An arginine at the end of a helix, long in the stem and charged at the tip, marks our site on the bacterial sensory transduction protein RegX3. Facing it is a helical minibinder of 63 residues. All structures and binding outcomes here are computed predictions, with nothing measured at the bench.

Target sequence: MRAVLRRMRPGAASGGDGVIRSGALEIDTAARSVMLNQRRCSLTSLQFDLLVALARNAGRVLNREQIWQSVRGESYDSFDRAIDVHIGRIRQAIEDDPQAPQRIITVRGVGYVFSALPHA

Starting binder: SRREERRLERIHRRLKRIKNAYYRHLARDPNDEEAWAILNRVENEDGRVLKRLQYLRRLRAAQ

In silico complex, binder last:
Amino acid sequence: MRAVLRRMRPGAASGGDGVIRSGALEIDTAARSVMLNQRRCSLTSLQFDLLVALARNAGRVLNREQIWQSVRGESYDSFDRAIDVHIGRIRQAIEDDPQAPQRIITVRGVGYVFSALPHA
Amino acid sequence: SRREERRLERIHRRLKRIKNAYYRHLARDPNDEEAWAILNRVENEDGRVLKRLQYLRRLRAAQ
């Protein structure tokens, strides 16, 4: 029963193509790879999942609990600053200047947003 | 089983204490690659524990 009902649900849009593109950044969710200017970025599995969670929600601010729930499922029980530490590392891989980020933007007091604006 | 769930919950709590110590350290010293390597291994193990917990909890809820 469960399998039949789940197959009748609308499928996730990125599941078919599997690639999220933002300017020179390409996130291949099927291959679990990140390319910036056609060069592979080195991210841990957790960092990749965090990036995908943000990129799938481009333009929407996600708080730390929403990000963790997207990556770990039902419960959020990790240290709150863990997200901040990982975001810093991800920025090192995908930002032109990690100290002046253009792709992953901090929204103070709220969380993080993946920019929907084009980035060359 | 509930016994396996309780065991996994204990493992998760221990891994969480370890992760939190490394996150505090890496917030101060983000270029410590040895600390990153340890944290990444602990996070991967905790991820497997949490996935297994999620699966067992869903099985119990389906009864």
């Amino acid at each position: 029963m469960r399998a039949v009902l789940r197959r009748m649900r609308p499928g996730a849009a990125s599941g078919g193509d599997g690639v999220i593109r933002s300017g020179a950044l390409e996130i291949d969710t099927a291959a679990r790879s990140v390319m910036l200017n056609q060069r592979r970025c080195s991210l841990t599995s957790l960092q990749f999942d965090l990036l995908v969670a943000l990129a799938r929600n481009a333009g929407r601010v996600l708080n730390r609990e929403q990000i963790w729930q997207s990556v770990r499922g039902e419960s959020y029980d990790s240290f709150d600053r863990a997200i901040d530490v990982h975001i810093g590392r991800i920025r090192q891989a995908i930002e032109d200047d990690p100290q002046a980020p253009q792709r992953i933007i901090t929204v103070r007091g709220v969380g993080y947003v993946f920019s929907a604006l084009p980035h060359a | 089983s509930r016994r396996e769930e309780r065991r996994l919950e204990r493992i998760h709590r221990r891994l969480k204490r370890i992760k939190n110590a490394y996150y505090r350290h890496l917030a101060r010293d983000p270029n410590d690659e040895e600390a990153w390597a340890i944290l990444n291994r602990v996070e991967n193990e905790d991820g497997r524990v949490l996935k297994r917990l999620q699966y067992l909890r869903r099985l119990r809820a389906a009864q």

Each round makes substitutions in the reference, the best binder so far.

What happens with Lys19→Arg + Glu33→Lys + Leu50→Arg? Binder Glu33 forms a salt bridge with target Arg89, while Lys19 and Leu50 graze target Ser78 and Arg72, respectively.

Prediction: The variant is far inferior by the score, and the binder shifts position. Arg19 pairs with target Glu74 and Asp80, but the Arg89 bridge disappears and both new arginines lie near target Arg72. Mismatched charge is a likely cause.

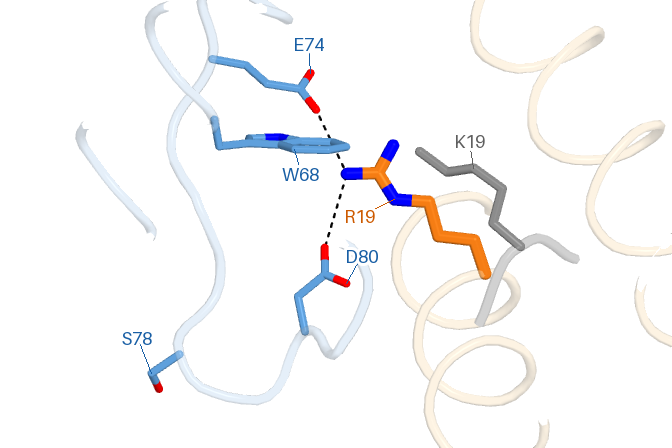
Lys19→Arg with target Trp68, Glu74, Ser78 and Asp80; the old side chain is gray, the new one orange and the target's residues blue. Only one of the repeated predictions is pictured each time, with dashes for its possible hydrogen bonds; some don't hold up in repeat predictions, and the text doesn't count them.

How about His12→Arg + Ala27→Glu + Glu43→Asp? His12 has no steady partner, and Ala27 brushes target Arg81 and Val85. Glu43 rests on target Leu46 and holds target Arg72 by a salt bridge and a backbone hydrogen bond.

Prediction: This set is predicted to be advantageous and becomes the reference. Arg12 bridges to target Glu74, and Glu27 to target Arg81, while the shorter Asp43 makes only light contact. Binder Leu50 and Gln54 also gain contacts. The new charge pairs may explain the gain, though no substitution is tested alone.

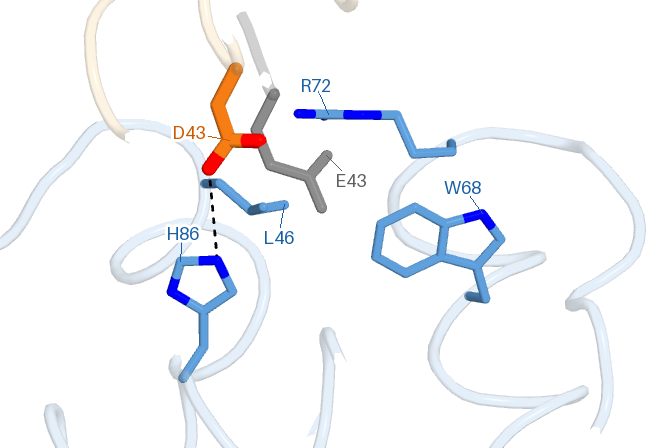
Glu43→Asp with target Leu46, Trp68, Arg72 and His86.

What would you expect from Arg12→His + Glu33→Trp + Gln54→Thr? Arg12 and Glu33 pair with target Glu74 and Arg89, and Gln54 hydrogen-bonds to the target backbone at Arg72 and Gly73.

Prediction: Together they are predicted to be severely damaging. The binder can no longer be placed reliably, perhaps because three polar attachments change at once.

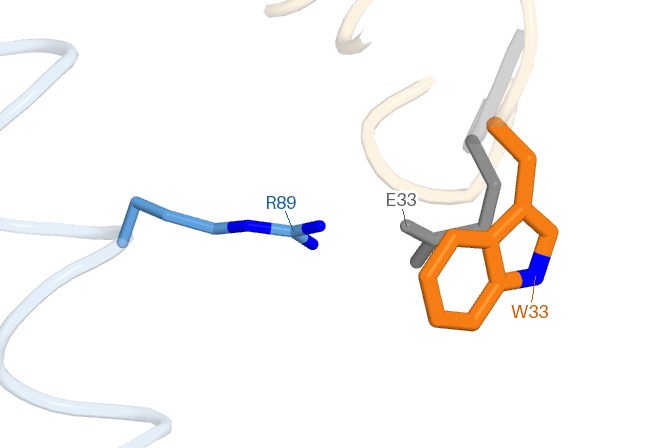
Glu33→Trp, overlaid on the reference pose, with target Arg89.

And Lys19→Met alone? This binder lysine has no lasting contact with the target.

Prediction: The substitution is predicted to be tolerated, leaving the score about level, and is not kept. Met19 and binder Lys16 settle against target Phe79, while Glu27 loses its packing against target Val85. Extra contacts need not bring a net gain.

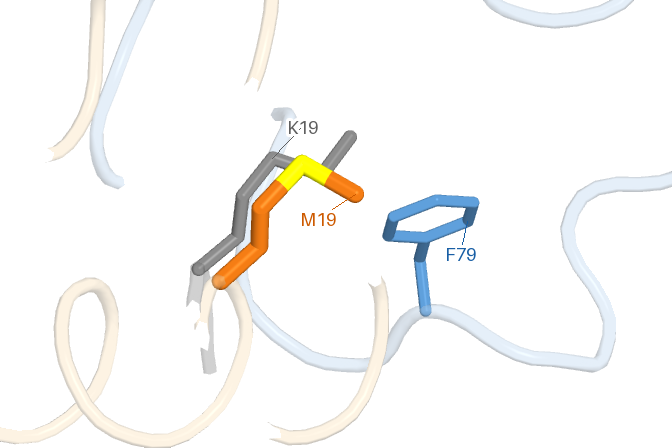
Lys19→Met with target Phe79.

What does Leu50→Asp do? The leucine, on the binder's second helix, lies against target Arg72 and Glu74.

Prediction: Aspartate is inferior by the score. It finds no steady partner, and binder Gln54 loses its hydrogen bonds to the target backbone. Leucine probably suits the carbon stems of these charged residues, whereas a short acid offers little nonpolar surface and may be repelled by Glu74.

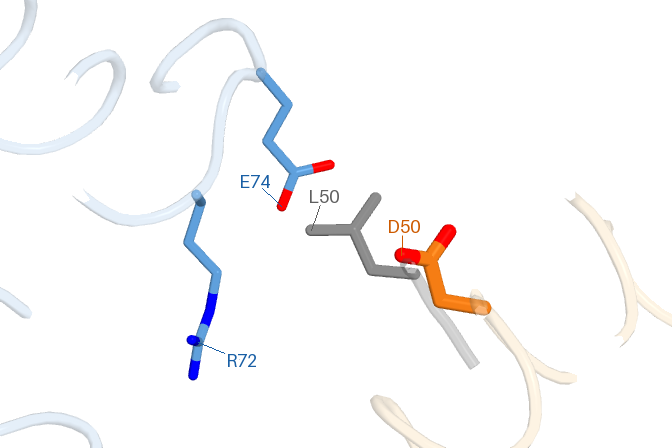
Leu50→Asp with target Arg72 and Glu74.

How does Glu27→Phe fare? This first-helix glutamate leans on target Arg81 and Val85 and pairs with the arginine's charge.

Prediction: The swap is predicted to be damaging. Phenylalanine covers the same residues but cannot form the salt bridge, suggesting that a polar link to Arg81 adds something beyond packing.

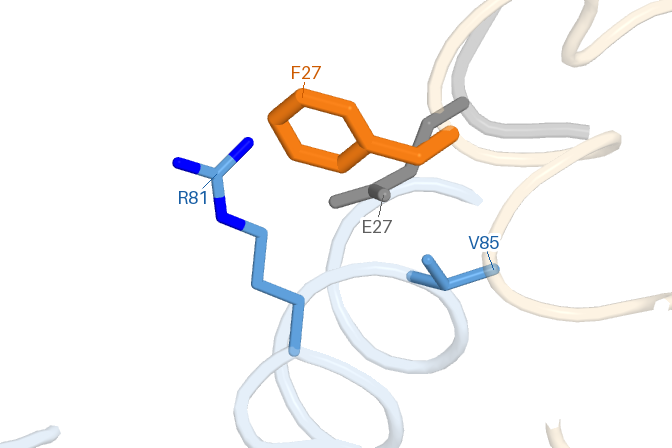
Glu27→Phe with target Arg81 and Val85.

What follows from Arg12→Ala + Asn20→Tyr + Asn31→Arg? Arg12 bridges to target Glu74, while Asn20 and the loop residue Asn31 only skim target Asp80 and Gln92.

Prediction: By the score, the result is far inferior. Tyr20 meets target Phe79, but Ala12 and Arg31 have no steady partners, and binder Leu50 and Gln54 lose contacts. Removing the Glu74 bridge may loosen that whole end of the interface, although the three effects cannot be separated.

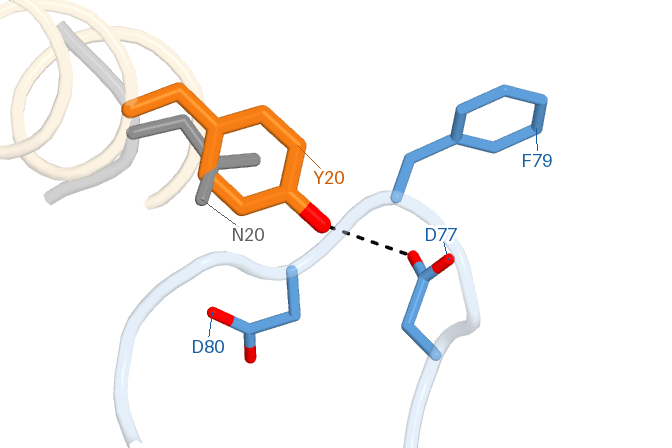
Asn20→Tyr with target Asp77, Phe79 and Asp80.

What about Gly47→Leu? The glycine sits in the binder's second helix and makes no consistent contact with the target.

Prediction: Leucine is superior by the score and joins the reference. It lies against target Arg72, probably covering the arginine's stem. Replacing a flexible glycine may also steady the helix.

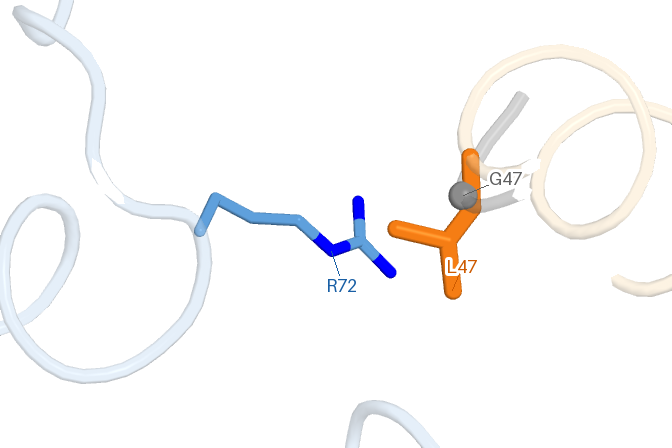
Gly47→Leu with target Arg72.

Where does Lys19→Met + Glu27→Ser + Gln54→Asn take us? Lys19 now sits near the like charge of target Arg72. Glu27 engages target Arg81 and Val85, and Gln54 bonds to the target backbone.

Prediction: The trio is predicted to be tolerated, with little net change, so the reference stands. Met19 rests on target Phe79, Ser27 hydrogen-bonds to Arg81, and Asn54 falls out of contact. Serine may preserve enough of the polar link, or gains and losses may cancel.

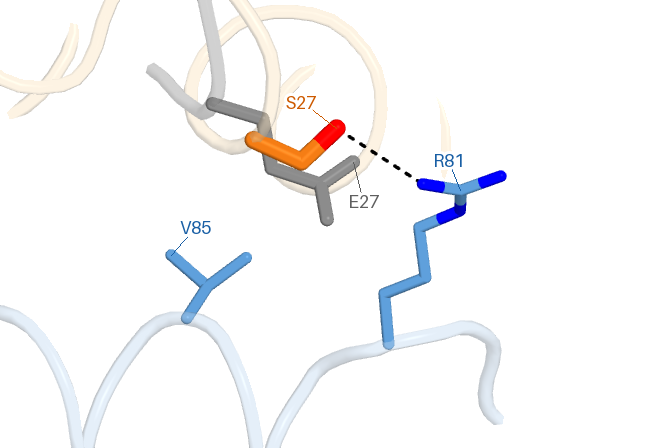
Glu27→Ser with target Arg81 and Val85.

How would you judge Glu27→Trp + Leu50→Gln + Gln54→Tyr? Glu27 bridges to target Arg81, while Leu50 and Gln54 hold the target stretch from Arg72 to Glu74.

Prediction: This combination is inferior by the score. Trp27 spreads over target Arg81, Asp84 and Val85, Gln50 bonds to the backbone of target Arg72, and Tyr54 lacks a steady partner. These contacts apparently do not repay the ones given up.

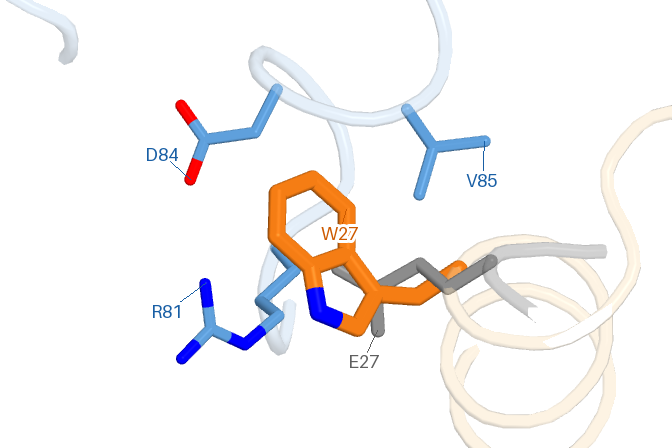
Glu27→Trp with target Arg81, Asp84 and Val85.

What comes of Arg12→Pro + Pro30→Arg + Leu50→Phe? Arg12 pairs with target Glu74, Pro30 in the binder's loop grazes target Arg89 and Gln92, and Leu50 covers target Arg72 and Glu74.

Prediction: The set is predicted to be strongly damaging, and the binder moves. Arg30 makes a backbone hydrogen bond with Arg89 and Phe50 still meets Arg72, but positions 12 and 50 both release Glu74. Proline may also distort the first helix.

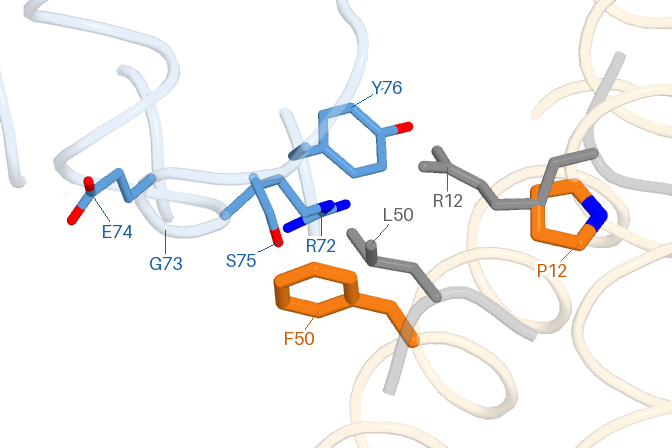
Leu50→Phe and Arg12→Pro with target Arg72 through Tyr76.

What if we try Arg12→Lys + Tyr23→Asn + Trp36→Gln? Arg12 bridges to target Glu74. Tyr23 nestles against target Ala82, Val85 and His86, hydrogen-bonding to the histidine, and Trp36 lies on target Val85 and Arg89.

Prediction: The variant is far inferior by the score, and its placement is too uncertain to read contacts from. Two smaller amides probably cannot replace the aromatic cover over Val85.

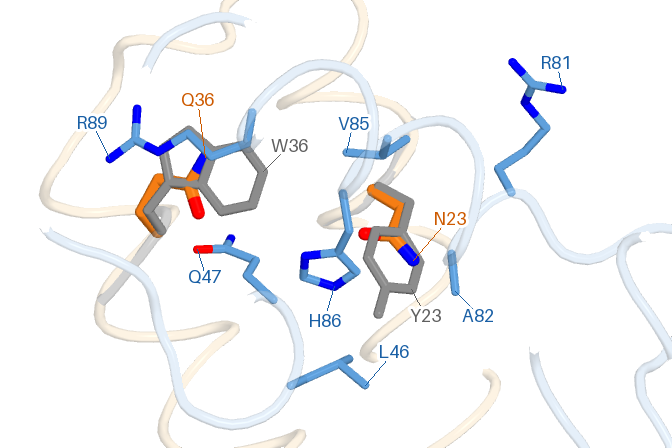
Tyr23→Asn and Trp36→Gln, overlaid on the reference pose, with target residues including Ala82, Val85, His86 and Arg89.

And Lys16→Gly + Glu33→Asp + Leu47→Val? Lys16 brushes target Glu74, Glu33 pairs with target Arg89, and Leu47 rests on target Arg72.

Prediction: These substitutions are predicted to be very damaging. Asp33 and Val47 keep the same partners, so their contacts do not explain the drop. Binder Leu50 and Gln54 lose contacts with Arg72, and glycine may weaken the first helix.

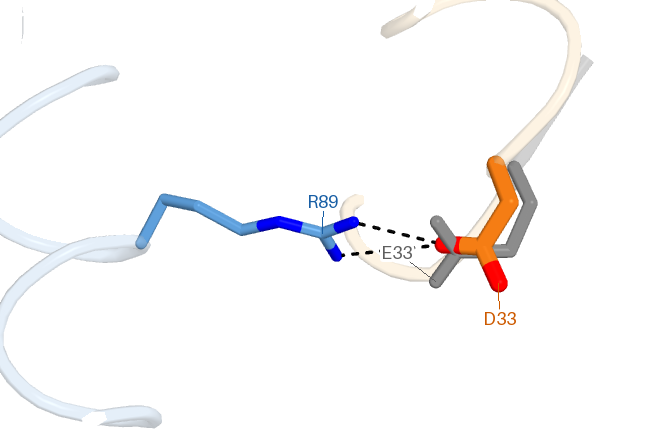
Glu33→Asp with target Arg89.

What is the effect of Leu47→Glu? The leucine's partner is target Arg72.

Prediction: Glutamate is about level by the score, and leucine stays. Glu47 keeps the packing and adds a salt bridge to Arg72, but approaches the negative charge of target Asp49. Attraction and repulsion plausibly offset each other.

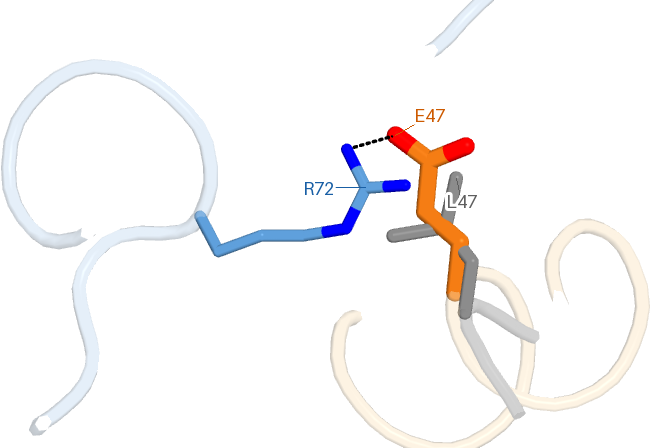
Leu47→Glu with target Arg72.

How does Trp36→Gln behave by itself? The binder's indole ring spans target Val85 and Arg89.

Prediction: Even alone, it is predicted to be severely damaging. Glutamine still reaches Arg89 but loses Val85, which points to broad hydrophobic cover as the tryptophan's main contribution.

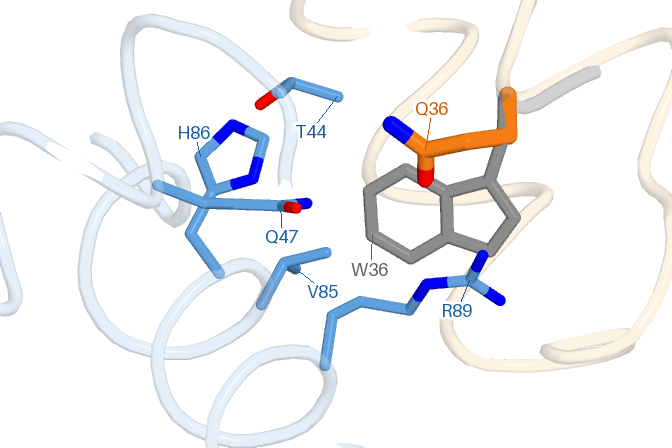
Trp36→Gln with target Thr44, Gln47, Val85, His86 and Arg89.

What do you make of Asn20→Arg + Leu39→His + Leu47→Glu? Asn20 and Leu39 lightly touch target Asp80 and His86, and Leu47 lies against target Arg72.

Prediction: The design is inferior by the score. His39 hydrogen-bonds to His86, Arg20 finds no steady partner, and Glu47 meets Arg72, this time without a salt bridge. Since Glu47 alone is tolerated, the cost probably comes from the other substitutions or from the combination.

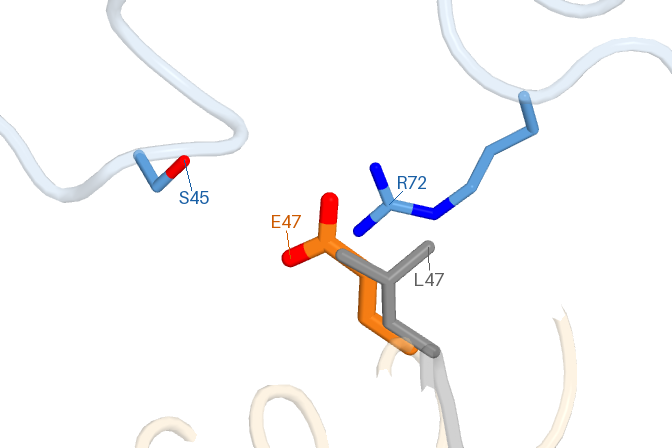
Leu47→Glu with target Ser45 and Arg72.

The best design overall carries His12→Arg + Ala27→Glu + Glu43→Asp + Gly47→Leu. It is far superior to the start by the score, and its interface is predicted with confidence.

Final binder: SRREERRLERIRRRLKRIKNAYYRHLERDPNDEEAWAILNRVDNEDLRVLKRLQYLRRLRAAQ

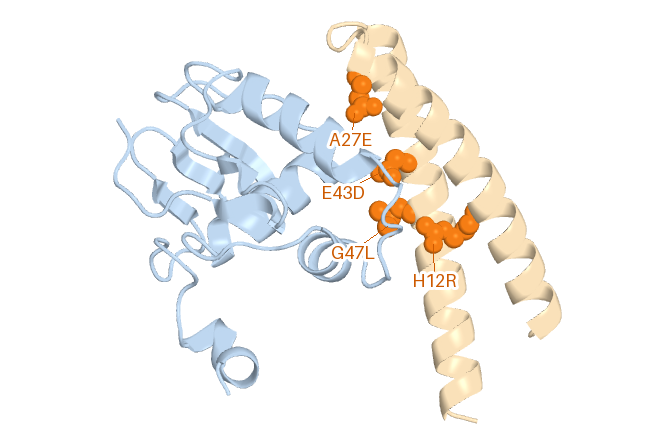
The final complex, with the target pale blue, the binder pale orange and the side chains that differ from the start as orange spheres.

So what does RegX3 want from a binder? The predictions favor aromatic cover over target Val85, from binder Trp36 and probably Tyr23, which is never changed alone. Around that core they favor complementary charges: binder Arg12, Glu27 and Glu33 facing target Glu74, Arg81 and Arg89, although a hydrogen-bonding serine may suffice at 27.

Beside target Arg72, they favor leucine at binder position 50 and a side chain that can pack at 47, either leucine or glutamate. In the final model, binder Asp43 pairs with that arginine's charge and Gln54 bonds to its backbone, though neither contribution is isolated.

The predictions argue against trading Trp36 for a smaller polar residue, putting an aromatic ring at 27, or placing aspartate at 50. Less certainly, because the evidence comes from combined substitutions, they also discourage more positive charge near target Arg72 or Arg89, and proline or glycine in the binder's first helix.